# Tuning an antibody Fv against a phage DNA ligase

The target is a protein annotated as a DNA ligase from Caudoviricetes, the tailed phages, and the sequence may cover just one domain. The site is a mostly helical surface, together with nearby loops and the acidic C-terminal stretch.

Target sequence: MARPSTPKMPVSKTLISEVLQRVSNAKTKAAKVEILQEYKSPALTKILLCNFAKSIGFVFPSGETPYTPSERPAGVEHQLLFTEHRMIDKMITKTVNGVTLYGCSGAPKPRIQQIKKEQLWIQLLEVLHADEAAILDAIKDKQLHKRYKITRQNVIDAFPELGLQDE

Starting Fv: VH: QVQLVQSGAEVKKPGASVKVSCKASGYTFTKYVIHWVRQAPGQGLEWVGWINPYSGITFYAQKFRGRVTMTRDTSISTAYMELSRLRSDDTAVYYCARLLNILQNENDAYWGRGTLVTVSS VL: QAVLTQPPSVSGAPGQRVTISCTGSSSNTGAFLGFHWYQQLPGTAPKLLIYGNDKRPSGVPDRFSGSKSGTSASLAITGLQAEDEADYYCQSTGNYSPEWVFGGGTQLTVL

Backbone model:
Amino acid sequence: MARPSTPKMPVSKTLISEVLQRVSNAKTKAAKVEILQEYKSPALTKILLCNFAKSIGFVFPSGETPYTPSERPAGVEHQLLFTEHRMIDKMITKTVNGVTLYGCSGAPKPRIQQIKKEQLWIQLLEVLHADEAAILDAIKDKQLHKRYKITRQNVIDAFPELGLQDE
Amino acid sequence: QVQLVQSGAEVKKPGASVKVSCKASGYTFTKYVIHWVRQAPGQGLEWVGWINPYSGITFYAQKFRGRVTMTRDTSISTAYMELSRLRSDDTAVYYCARLLNILQNENDAYWGRGTLVTVSS
Amino acid sequence: QAVLTQPPSVSGAPGQRVTISCTGSSSNTGAFLGFHWYQQLPGTAPKLLIYGNDKRPSGVPDRFSGSKSGTSASLAITGLQAEDEADYYCQSTGNYSPEWVFGGGTQLTVL
């Protein structure tokens, strides 16, 4: 019945947009790093990896994606990147020595047809909380800087395991 | 050839401090995080913390916060770990290491040979 | 408390296959980094054996292999040899903290 032993972290489904806004508002590089580390999650690290890694790209055209942001009423549950970040691997490539590989794991061939990926992308953006969908669409074009004062170096300092420093 | 060369063994009394050095060669020192890992006699590996040599930013395991300080001198490609208020259970081999990250395609980990720190009265 | 749980010991005869398990948790699932495995021969520093769940660095024999299933990782050694007698550690990072975590270690005895 009991869950496996884990570190004492807040069990929080804080929106990624709220975390990034707190980082953006912090006055010093050290404070930004501390907030990133405090709110580390698989979703946060995936979003930052996809935005800042030069070798990772989305399989969609640049420019604002034409989706209808969620307008669900108060009290209606949205989908969140906390769980939905796992869909991102279906949407990205990794470039290694000029060769395009698929997903973070680097498969040699796409597992899903491009038209299907485009359908899943629109569906994902439309079921997510609107603020998180906006983040996802922004990182597709590596545009997180237009919304938040967060630098590549902030992420390198907070999460060296991502390997951004090696690019 | 990547190498991490550590300072020699130390014998300390309880309450003292120790500072272990780790000199890197064969790569660009500031591009890779240095980890510190210790191993008490007959025990497993215990992560102490890391330092980013470029920025000097550190992160320490909770057990060591308040007692450990990690620094570096980029002019001589050397990282340091200082542990204060030593106790007998701090007796261990202290390793520095360059460990792996997710974006590397093909990689290896690099470890120093270790520095034995003995704390006894 | 992020913990990677390994059996304290395993044993096998020369030529046999042995496996070493490494069980993570909801806060240590090997998300992006995966699980790494280190071999430590007596009196020496650890040496990387497997990284990213299933990849071998140059120079590691292919009789060493790794896999991941859910939050658990496994190191397999086939064609067991006397020189494989060592301690083996799994390692990952925390999902919700920047800490790095080693398993408790597994002592492999070759009978």

Every structure and binding effect here comes from computational prediction, and none is measured. Binder residues are labelled heavy or light, with sequential numbering along each chain. Each variant is compared with the parent sequence, meaning the best design so far.

## 1. Heavy I102Y

Heavy I102, in CDR-H3, touches target L162 and makes a backbone hydrogen bond with target E161. Introducing I102Y is predicted to raise binding, and it joins the parent sequence.

Tyrosine keeps those contacts, reaches target L49, K94 and C104, and hydrogen-bonds to the C104 backbone. Filling this extra space with a polar-tipped ring probably outweighs the contacts that neighbouring loop residues lose.

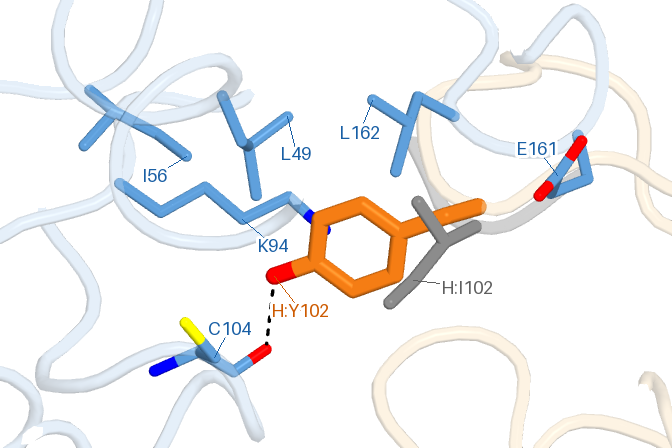
Heavy I102Y, with the old side chain gray, the new one orange, and target L49, K94, C104, E161 and L162 blue. The close-ups each come from a single predicted structure, whose polar contacts are dashed; some don't hold up in repeat predictions, and the text doesn't count them.

## 2. Light Y96A

Light Y96, in CDR-L3, rests against target V11, S41, P42 and F82. Predicted binding after Y96A is far weaker, so tyrosine stays.

Alanine only grazes target Q37 and K40. A methyl group apparently cannot cover the largely nonpolar patch that the ring occupies.

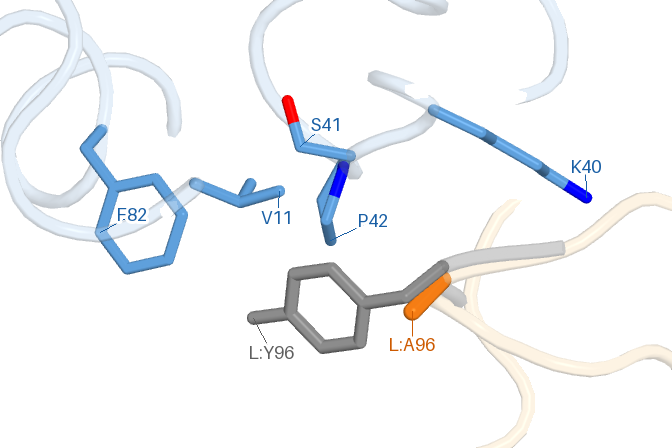
Light Y96A beside target V11, K40, S41, P42 and F82.

## 3. Light P98Y

Light P98, also in CDR-L3, contacts target Q37. Introduced into the binder, P98Y gives a modelled affinity that is severely compromised, and it is dropped.

The variant cannot be placed reliably on the target, so contacts offer no explanation. Lost loop rigidity and excess bulk are both possibilities.

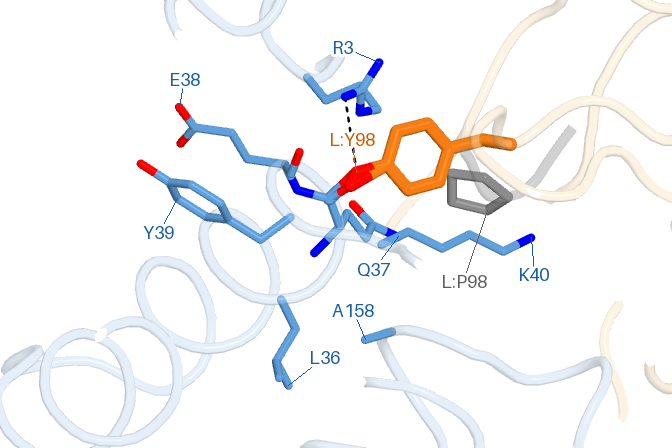
Light P98Y with target L36, Q37, E38, Y39 and K40.

## 4. Heavy Q104S

Heavy Q104, in CDR-H3, lies against target D166. The computed binding outlook for Q104S is positive, and the mutation is carried forward.

Serine hydrogen-bonds to target D166. Its short side chain may present a donor to the carboxylate with less flexibility to give up than glutamine has.

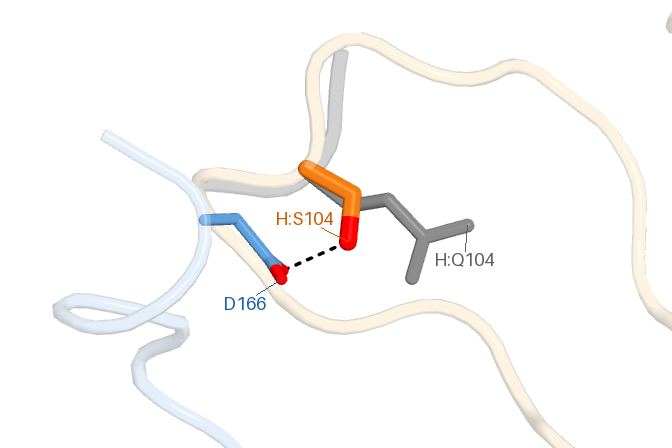
Heavy Q104S next to target D166.

## 5. Light F32I

Light F32, in CDR-L1, touches target T45, K46, L49, C104 and L162. Introducing F32I is expected to strengthen binding, and it enters the parent sequence.

Isoleucine retains all of these except target C104. Elsewhere, heavy K31 and Y32 reach target Q165, and heavy N101 hydrogen-bonds to the backbone of target P160. The smaller hydrophobic group may let the whole Fv settle more comfortably.

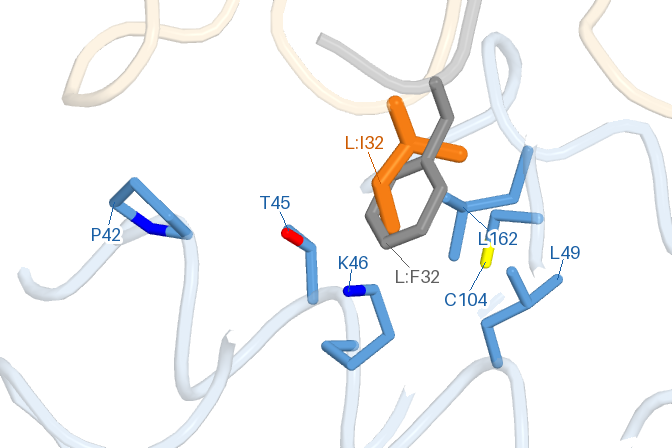
Light F32I among target T45, K46, L49, C104 and L162.

## 6. Heavy L103Y

Heavy L103, in CDR-H3, contacts target L49, G163, L164 and E167, and pairs backbones with target L162. Modelled binding after L103Y is weaker, so leucine remains.

Tyrosine hydrogen-bonds to target S55 and E167 but gives up L49, L164 and the backbone pairing. The new polar contacts seem a poor trade for leucine's nonpolar fit.

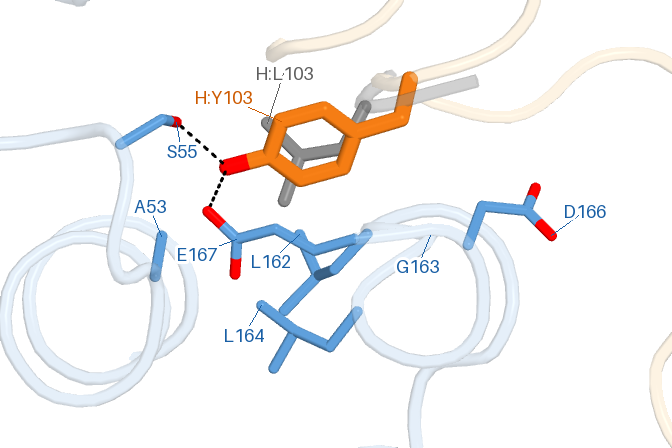
Heavy L103Y with target S55, L162, G163, L164 and E167.

## 7. Heavy Y102I

Heavy Y102 now touches target L49, K94 and L162, and hydrogen-bonds to K94 and the backbones of C104 and E161. Reverting it with Y102I compromises predicted affinity, and tyrosine is kept.

Isoleucine holds only target E161 and L162. This agrees with variant 1 and suggests that tyrosine's reach still matters in the updated parent sequence.

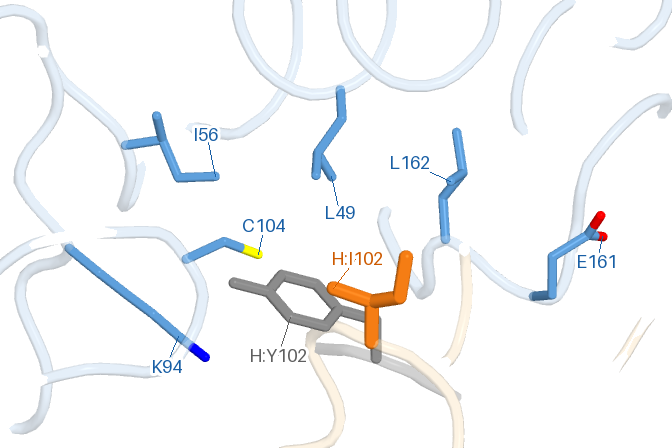
Heavy Y102I near target L49, K94, C104, E161 and L162.

## 8. Light G94D

Light G94, in CDR-L3, hydrogen-bonds through its backbone to target K40. The predicted binding outlook for G94D is roughly neutral, and the parent sequence stands.

Aspartate keeps that bond and forms no salt bridge. A main-chain contact plausibly depends little on the side chain.

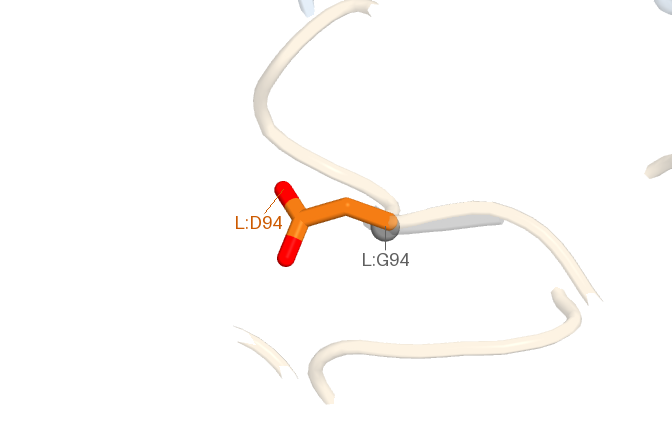
Light G94D, with no target residue close enough to draw.

## 9. Heavy V33W

Heavy V33, in CDR-H1, sits against target P160. Introducing V33W is predicted to leave binding essentially intact, and it is not adopted.

Tryptophan adds target I156 and Q165, but heavy K31 and Y32 lose Q165, and heavy Y32 loses its hydrogen bond to target D166. The gains and losses may cancel.

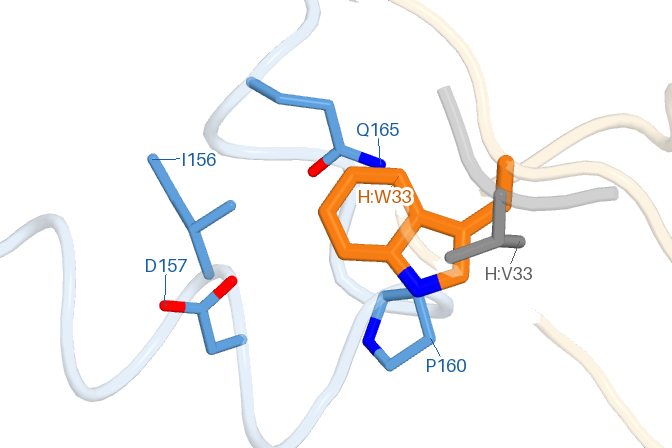
Heavy V33W beside target I156, D157, P160 and Q165.

## 10. Heavy N101T

Heavy N101, in CDR-H3, touches target E161 and G163 and hydrogen-bonds to the P160 backbone. Computed binding after N101T is about the same, so asparagine stays.

Threonine keeps the packing and bonds to target D166 instead, while heavy Y32 and Y102 lose their bonds to target D166 and K94, respectively. This looks like a reshuffling of polar contacts without net benefit.

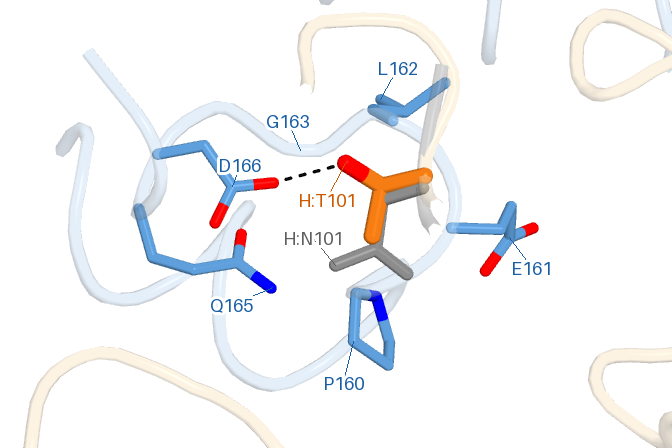
Heavy N101T with target P160, E161, G163 and D166.

## 11. Heavy Y54K

Heavy Y54, in CDR-H2, leans on target Q153. Introduced into the binder, Y54K gives a predicted affinity that is largely conserved, and the parent sequence is unchanged.

Lysine scarcely reaches target Q153, suggesting that the ring's contact contributes little.

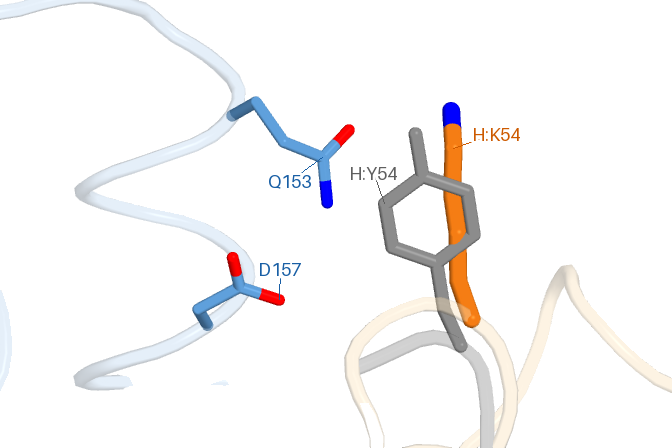
Heavy Y54K near target Q153 and D157.

## 12. Light T93K

Light T93, in CDR-L3, contacts target E161. The modelled binding outlook for T93K is strongly negative, so threonine is retained.

No dependable bound arrangement emerges, leaving the cause uncertain. Lysine beside glutamate looks attractive on charge alone, but the long side chain may not fit.

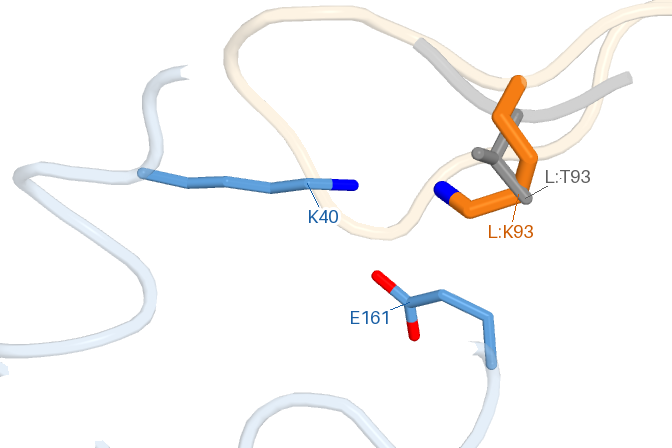
Light T93K with target K40 and E161.

## 13. Light G94Q

Light G94 still offers its backbone to target K40. Introducing G94Q is expected to leave binding much as it is, and glycine stays.

Glutamine preserves the hydrogen bond, as aspartate does, which supports the idea that the main chain does the work here.

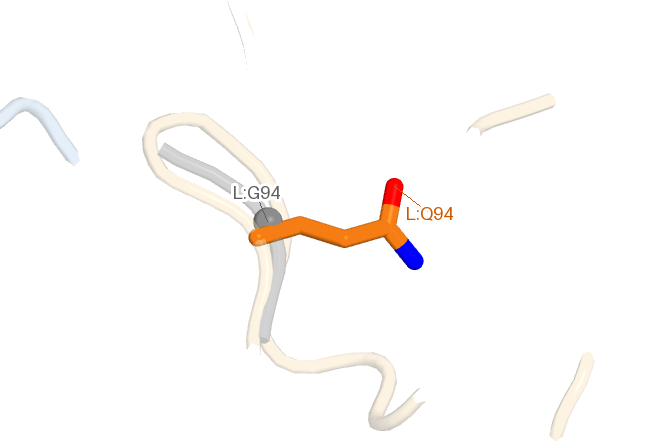
Light G94Q, with no target residue within drawing distance.

## 14. Heavy I57R

Heavy I57, in CDR-H2, touches target V33 and D157. Predicted binding after I57R is about the same, and the mutation is left out.

Arginine forms a salt bridge with target D157 and swaps contact with target V33 for K29. The cost of desolvating the charges, plus contacts lost at target Q165 and P160, may offset the bridge.

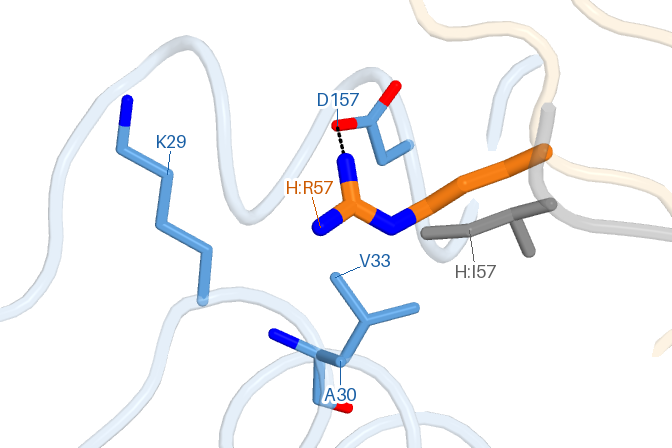
Heavy I57R among target K29, A30, V33 and D157.

## 15. Light I32Y

Light I32 nestles against target T45, K46, L49 and L162. Introduced into the binder, I32Y gives a reduced computed affinity, so isoleucine remains.

Tyrosine hydrogen-bonds to the backbones of target P42 and K46 and reaches C104, but loses L162. As with phenylalanine here, heavy N101 lacks its bond to target P160, so an aromatic ring may be too bulky for the best seating.

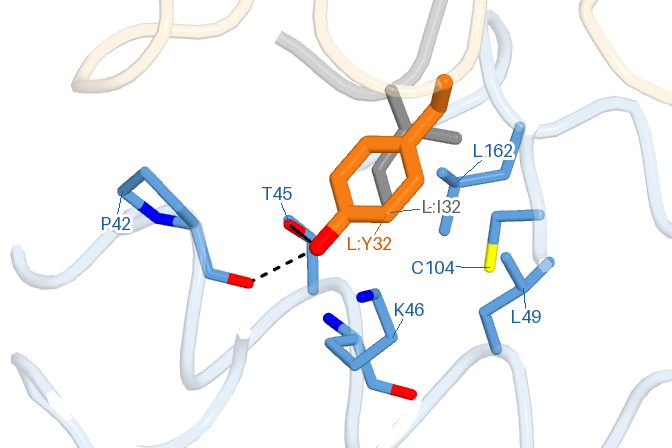
Light I32Y beside target P42, T45, K46, L49, C104 and L162.

## 16. Heavy S55D

Heavy S55, in CDR-H2, only brushes target D157. The predicted binding outlook for S55D is about neutral, and serine is kept.

Aspartate forms a salt bridge with target K29 but also sits near the negative charge of target D157. Attraction and repulsion probably balance.

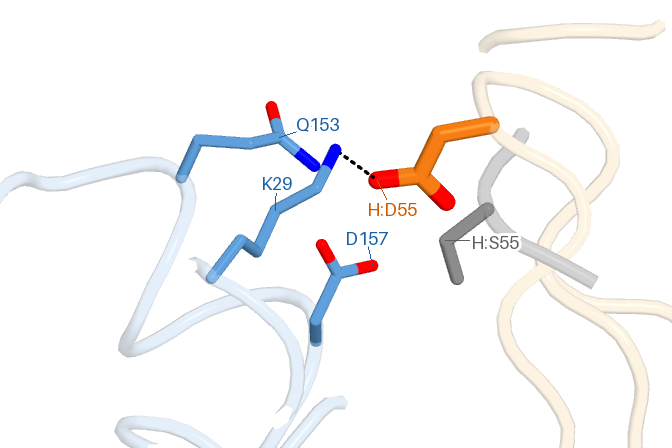
Heavy S55D with target K29, Q153 and D157.

## The resulting design and what the target wants

The best design carries heavy I102Y, heavy Q104S and light F32I, and is predicted to bind far better than the starting Fv.

Final Fv: VH: QVQLVQSGAEVKKPGASVKVSCKASGYTFTKYVIHWVRQAPGQGLEWVGWINPYSGITFYAQKFRGRVTMTRDTSISTAYMELSRLRSDDTAVYYCARLLNYLSNENDAYWGRGTLVTVSS VL: QAVLTQPPSVSGAPGQRVTISCTGSSSNTGAILGFHWYQQLPGTAPKLLIYGNDKRPSGVPDRFSGSKSGTSASLAITGLQAEDEADYYCQSTGNYSPEWVFGGGTQLTVL

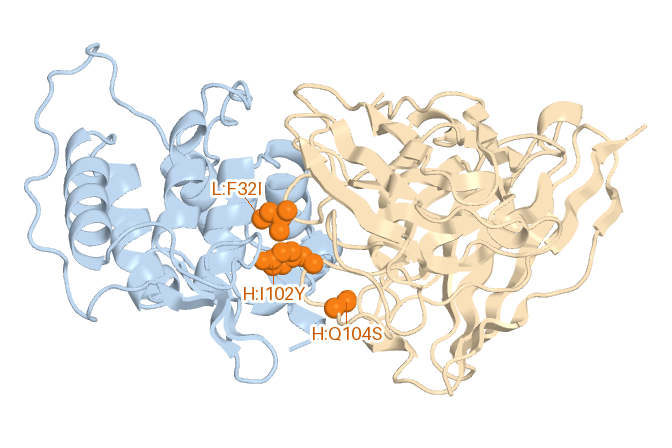
The final complex, with the target pale blue, the binder pale orange, and heavy I102Y, heavy Q104S and light F32I as orange spheres.

The predictions favor a CDR-H3 that pairs its backbone with target E161 and L162. They prefer tyrosine at heavy 102 to reach target K94 and C104, leucine at heavy 103 against target L49 and L164, and a small hydrogen-bond donor at heavy 104 for target D166. On the light chain, they favor a compact aliphatic residue at 32, tyrosine at 96 over target P42 and F82, and keeping light T93 and P98.

They disfavor aromatics at light 32, tyrosine at heavy 103 or light 98, lysine at light 93, and trimming light 96 to alanine. Light 94 and heavy 33, 54, 55, 57 and 101 tolerate the mutations tried, but added bulk or salt bridges there bring no clear predicted gain.